# Nanobody variants against a bacterial DUF5615 protein

Our target was a bacterial DUF5615 domain-containing protein: MKLLFDHNLSPRLVDRLADMYPNSQHLFLISLDQADDLTVWEYARQSGFTVVTRDADFNELSILRGFPPKVIWIRYGNCSTRQIEEILRSHVEDIQAFDKNPDLGVLTLY

Our starting binder was this nanobody: QVQLVESGGGMVQPGGSLRLSCAASGFIESIDFMSWVRRAPGKGPEWVSTISIRGGVKNYADSVKGRFTISRDNAKNTLYLQMNSLKPEDTALYYCAANEDEPRKTHWGQGTQVTVSS

Predicted starting complex, target first:
């Protein structure tokens, strides 16, 4: 499973989570941080990423267009990059179960 | 200021190899990642590969996986792209990019041309 981090999250997460989520990427590092959400959606679908976001817009896209790609929606309040890392590490079993579930397109973490 | 100077481009036949270099200078301590981005004739920019400076994480676009290898020489502050099994569709102007998080900014080189033709 590989994650695509939205612009609201730090690109340093790619490096910090490489042990658990290898081959993950960030929109800024691939120059898609200013692209519209549909462009990002199609990139994630074609490239096999699960989108990680703090934004409701990707949840709305999942409802309208279905999945893949799947979305992990982080709804925690103010979080540092270290706290986001810990959330993704501590939920690894839930995230793995979500990835294998053919009926779920969005996992909300809060 | 960060300055990036690419080199190593040229003409090569399909199946050939090239190694691109990008020398980084100036205030580089804030750089978290370095990348290669290419622009083919009549097309927009296409991300190719990224390497993390501190963690050694390497990522590749699907179109180049298995053929291209990104690397960095920390002592020389030089980024490399080893390109093997080159195809005509790899023809492009290849840019070096240096990415920093705070402030979030990308520094660009001027590019080096790679041409793959029979």
């Amino acid at each position: 499973m590989k994650l695509l981090f939205d612009h609201n999250l730090s690109p340093r997460l790619v490096d910090r989570l490489a042990d658990m989520y290898p081959n993950s990427q960030h929109l800024f590092l691939i120059s898609l941080d200013q692209a519209d959400d549909l462009t990002v959606w199609e990139y994630a679908r074609q490239s096999g990423f699960t989108v990680v976001t703090r934004d409701a817009d990707f949840n709305e896209l999942s409802i309208l267009r279905g999945f893949p790609p799947k979305v992990i929606w982080i709804r925690y309040g103010n979080c540092s990059t270290r706290q986001i890392e810990e959330i993704l590490r501590s939920h690894v079993e839930d995230i793995q179960a979500f990835d294998k579930n053919p009926d779920l397109g969005v996992l909300t973490l809060y | 200021q960060v300055q990036l100077v690419e080199s190593g481009g040229g003409m090569v036949q399909p199946g050939g190899s090239l190694r691109l270099s990008c020398a980084a200078s100036g205030f580089i301590e804030s750089i978290d990642f370095m990348s290669w981005v290419r622009r083919a004739p009549g097309k927009g920019p296409e991300w190719v590969s990224t390497i993390s400076i501190r963690g050694g994480v390497k990522n590749y676009a699907d179109s180049v996986k298995g053929r291209f290898t990104i690397s960095r020489d920390n002592a020389k502050n030089t980024l490399y792209l080893q390109m093997n099994s080159l195809k005509p569709e790899d023809t492009a102007l290849y840019y070096c990019a240096a990415n920093e998080d705070e402030p979030r900014k990308t520094h660009w080189g001027q590019g080096t041309q790679v041409t793959v033709s029979s």

Residues are numbered sequentially along each chain, not by an antibody scheme. Every structure and effect here was a computed prediction, and none was tested in an experiment.

Let us begin with the site. On the target, a helix presented P11, R12, V14, D15 and A18, mixing charged and nonpolar side chains. Nearby lay a loop carrying H7, L9 and S10, and a hydrophobic stretch, F28, L29 and I30. The nanobody met this surface with its three binding loops, CDR1 to CDR3, and part of its framework. Each step made one replacement in the best binder so far, which we will call the incumbent.

## Step 1: R104Y

When we introduced R104Y in CDR3, what we saw was far looser predicted binding. The arginine had hydrogen-bonded to the backbone of target H7 and L9 while resting against P11 and F28. With tyrosine, no reliable pose emerged, perhaps because a rigid ring could not reproduce arginine's reach and hydrogen bonding. The starting design remained the incumbent.

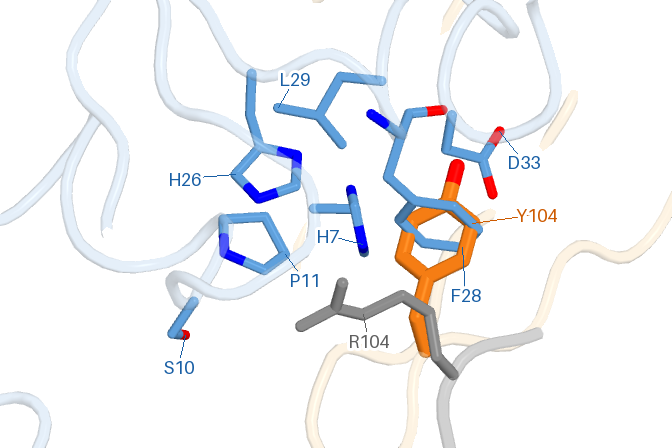
R104Y laid onto the earlier pose, with the old side chain gray, the new one orange, and target residues including H7, P11 and F28 blue. The close-ups each come from a single predicted structure, whose polar contacts are dashed; a bond that most other predictions lack is treated as absent in the text.

## Step 2: R104L

If R104L was made instead, modelled binding was much poorer. Leucine could in principle lie against target P11 and F28, but its side chain had no hydrogen bonds to offer the backbone. That may be why the binder could not be placed with confidence. Arginine stayed.

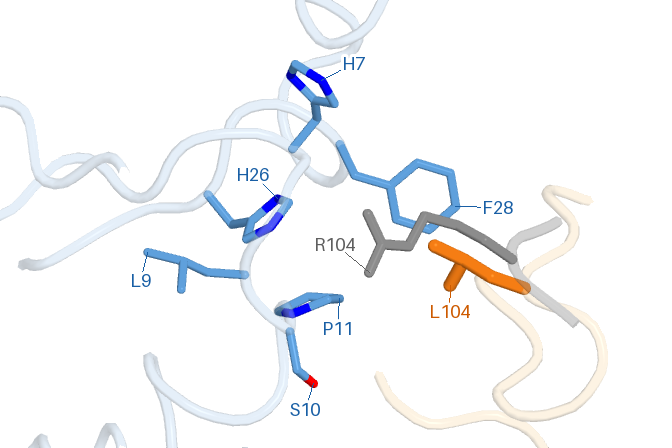
R104L laid onto the earlier pose, beside target H7, L9, P11 and F28.

## Step 3: S35M

With S35M applied in CDR1, predicted binding was reduced. The small serine had only grazed target L29, and the methionine variant had no dependable pose. There may have been too little room for a longer side chain. The incumbent stood.

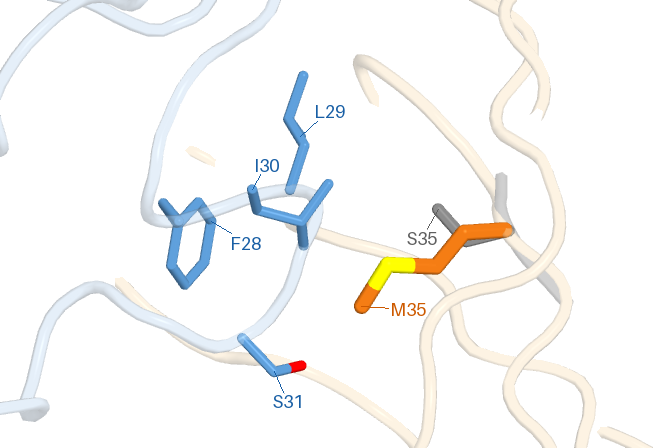
S35M laid onto the earlier pose, near target F28, L29, I30 and S31.

## Step 4: V57I

The V57I variant, altered in CDR2, was predicted to bind worse. Valine had rested against target D15, whereas isoleucine left the binder's position uncertain. The contacts did not explain why one extra carbon should matter, and valine was retained.

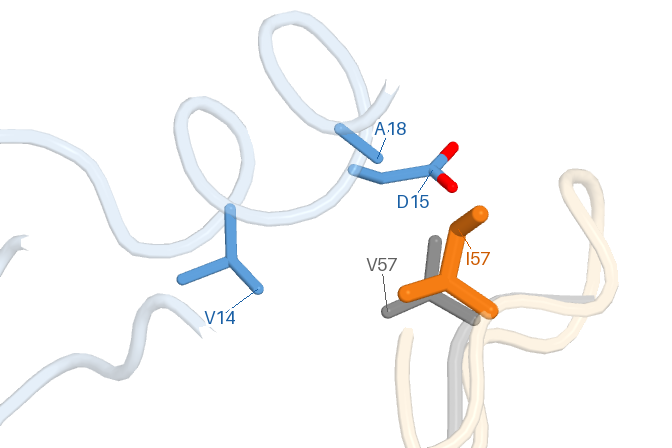
V57I beside target V14, D15 and A18.

## Step 5: V57R

When we introduced V57R, the prediction was much looser binding. You might imagine arginine pairing with target D15, the acid that valine touched, but no convincing complex appeared. Together with isoleucine, this suggested that the position accepted extra bulk poorly. Again valine stayed.

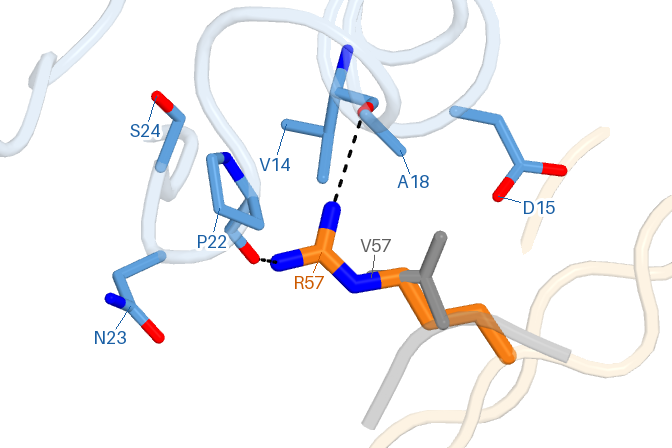
V57R with target D15, A18, N23 and S24.

## Step 6: G55Y

If G55Y was made in CDR2, binding was expected to be better. Glycine had scarcely reached target D15; tyrosine lay against it, plausibly covering surface that had been left open.

The neighbours adjusted too. Binder F33 traded target V14 for D15, binder V57 moved from target D15 to A18, and framework W47 picked up target Q25. Binder N59 lost its hydrogen bond to the backbone of target S24. The gain may therefore have reflected this wider reseating as well as the ring itself. G55Y was carried forward.

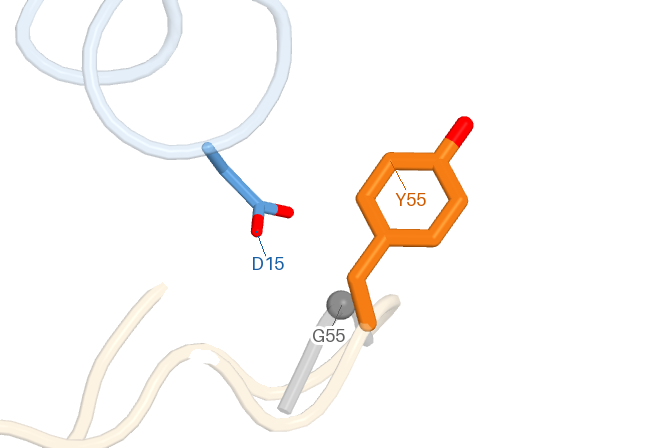
G55Y beside target D15.

## Step 7: S52K

With S52K applied in CDR2, computed binding was sharply reduced. Serine had sat against target D15 and hydrogen-bonded to it. Lysine offered a complementary charge, yet gave no trustworthy pose, probably because it was too long for such close quarters. Serine was kept.

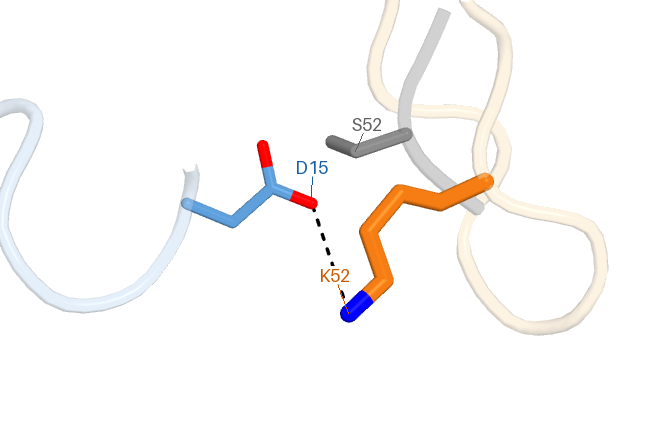
S52K beside target D15.

## Step 8: E102Q

The E102Q variant, altered in CDR3, was predicted to bind about equally well. Glutamate had only brushed target R12, and glutamine made no lasting contact. The negative charge seemed to contribute little in this design, and the incumbent kept E102.

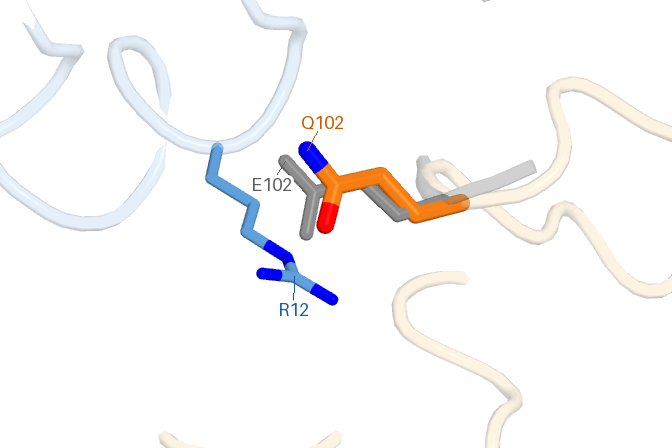
E102Q near target R12.

## Step 9: D101L

When we introduced D101L in CDR3, we saw tighter modelled binding. Aspartate had formed a hydrogen bond with target S10 and a salt bridge with R12, while touching P11 and R12. Leucine gave up the polar bonds, kept the packing and reached target F28. Binder N99 also gained contact with F28, while binder D32 and F33 stopped leaning on target R12.

How could that trade pay? Burying a charge means stripping away its water, a cost that a salt bridge does not always recover. Beside a proline and a phenylalanine, leucine was plausibly the better fit. D101L joined G55Y in the incumbent.

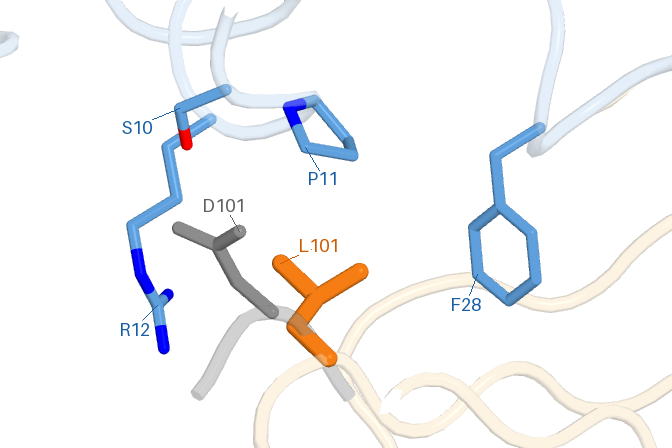
D101L among target S10, P11, R12 and F28.

## Step 10: F33Y

If F33Y was made in CDR1, predicted binding was poorer. Tyrosine preserved phenylalanine's contacts with target D15 and L29 and added a hydrogen bond to D15, while binder W108 reached target S31. These contacts did not explain the decline, though burying the hydroxyl may have cost more than its bond returned. Phenylalanine stayed.

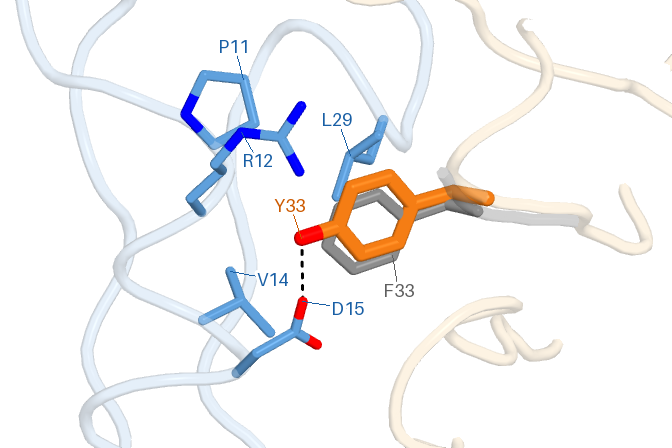
F33Y with target P11, V14, D15 and L29.

## Step 11: I28V

With I28V applied in CDR1, modelled binding was roughly maintained. Neither isoleucine nor valine made steady contact with the target, so trimming a carbon presumably left the interface alone. The replacement was not carried forward.

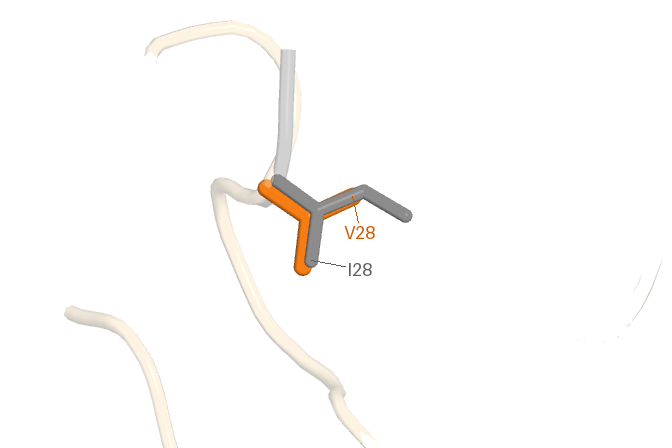
I28V, with no target residue close enough to be drawn.

## Step 12: R104G

The R104G variant was predicted to bind far worse. Glycine removed the whole side chain that had linked the backbone of target H7 and L9 with the surface of P11 and F28. No reliable pose remained, as we might expect after losing an anchor. The incumbent held.

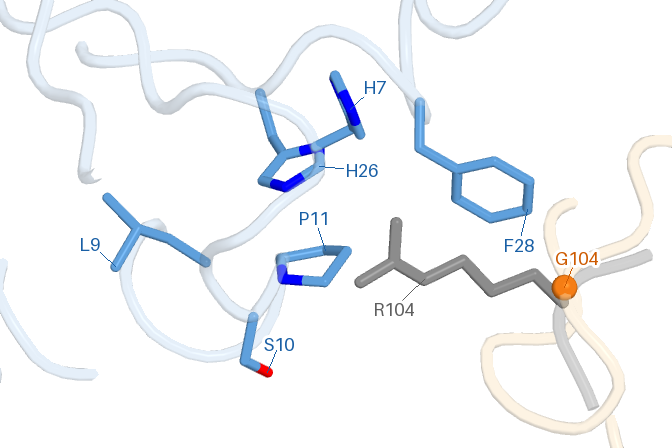
R104G with target H7, L9, P11 and F28.

## Step 13: F33K

When we introduced F33K, computed binding became much looser. The ring had spanned target D15 and L29; with lysine, the complex was poorly defined. A flexible, charged chain was probably a poor partner for L29, even with an acid nearby. F33 was retained.

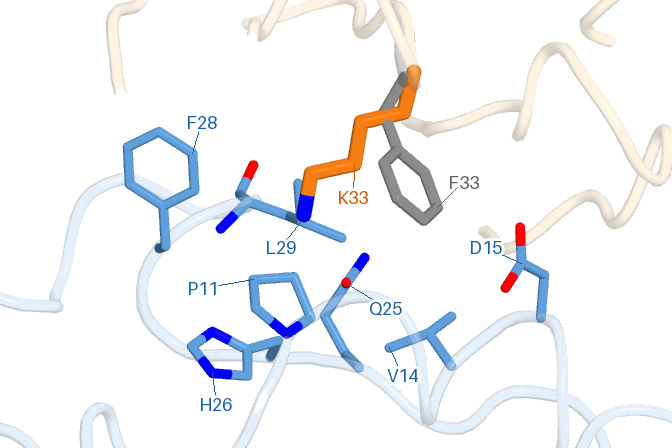
F33K laid onto the earlier pose, near target P11, V14, D15 and L29.

## Step 14: L101Q

If L101Q was made, binding was expected to be far poorer. Leucine had nestled against target P11, R12 and F28, while glutamine yielded no convincing placement. Compare the three residues seen here: aspartate offered a salt bridge, leucine offered a hydrophobic surface, and glutamine perhaps suffered from offering neither. Leucine stayed.

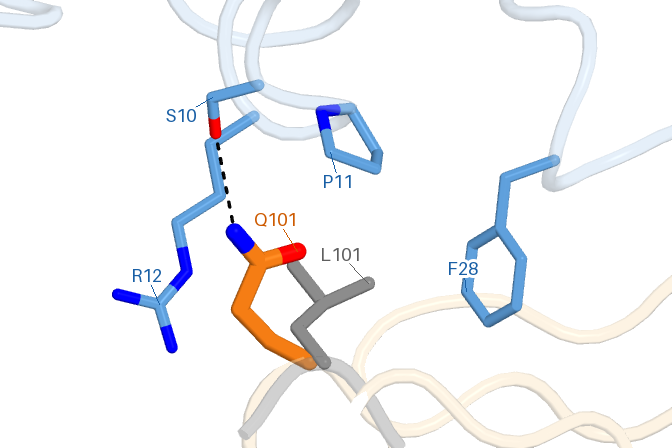
L101Q among target S10, P11, R12 and F28.

## Step 15: R104F

With R104F applied, predicted binding was reduced. Phenylalanine still lay against target P11 and F28, and it reached H26, but the hydrogen bonds to the backbone of H7 and L9 were gone. Packing alone apparently could not replace them, and the incumbent kept its arginine.

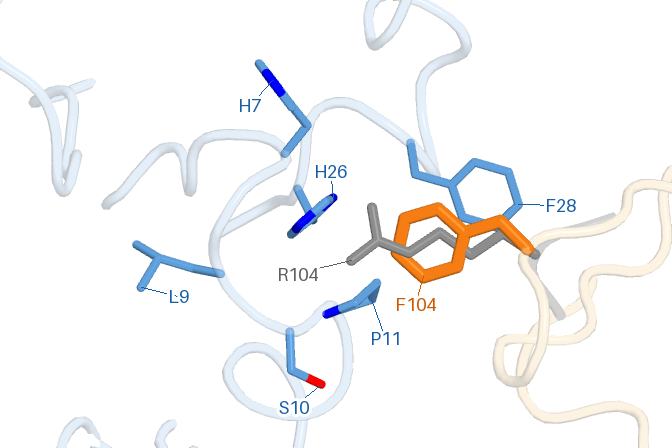
R104F with target H7, L9, P11, H26 and F28.

## Step 16: N99H

The N99H variant, altered in CDR3, was predicted to bind better. Asparagine and histidine both touched target F28 and L29, so a change of partners could not explain the gain. The flat histidine ring may have covered that hydrophobic patch more fully than the small amide. N99H was carried forward.

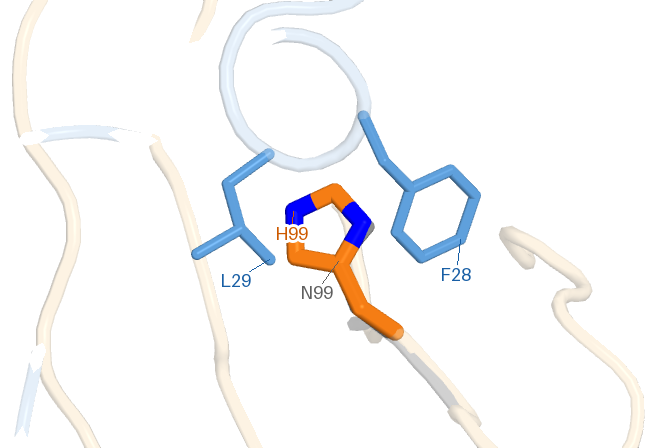
N99H beside target F28 and L29.

## G55Y, D101L and N99H together

The best design overall carried these three replacements: QVQLVESGGGMVQPGGSLRLSCAASGFIESIDFMSWVRRAPGKGPEWVSTISIRYGVKNYADSVKGRFTISRDNAKNTLYLQMNSLKPEDTALYYCAAHELEPRKTHWGQGTQVTVSS

Its predicted binding was far better than that of the start, although confidence in the modelled interface was only moderate. Around the packed centre, binder D32 and E102 formed salt bridges with target R12. Framework D62 paired with target K2, while binder K65 still placed a like charge near that lysine.

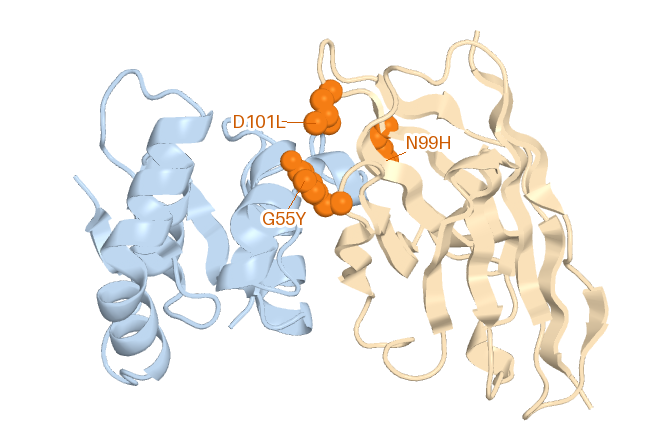
The whole final complex, with the target pale blue, the binder pale orange, and the side chains from G55Y, D101L and N99H as orange spheres.

## What this target wanted from a binder

So what should we take away? In CDR3, the predictions favored arginine at 104, able to bond to the backbone of target H7 and L9 while lying against P11 and F28. Tyrosine, leucine, glycine and phenylalanine all fell short. Nearby, they favored hydrophobic leucine at 101 against target P11, R12 and F28, and a histidine ring at 99 over target F28 and L29.

Around target D15, they favored a close fit: phenylalanine at binder position 33, tyrosine at 55, and compact serine and valine at 52 and 57. Binder positions 28 and 102 tolerated the conservative replacements tried.

Finally, the predictions argued against extra bulk at binder positions 35 and 57, a hydroxyl on the ring at 33, and a neutral amide at 101. They weighed heavily against long, positive side chains at 33, 52 and 57, despite the nearby acid. On this surface, shape and packing appeared to count for more than simply pairing opposite charges.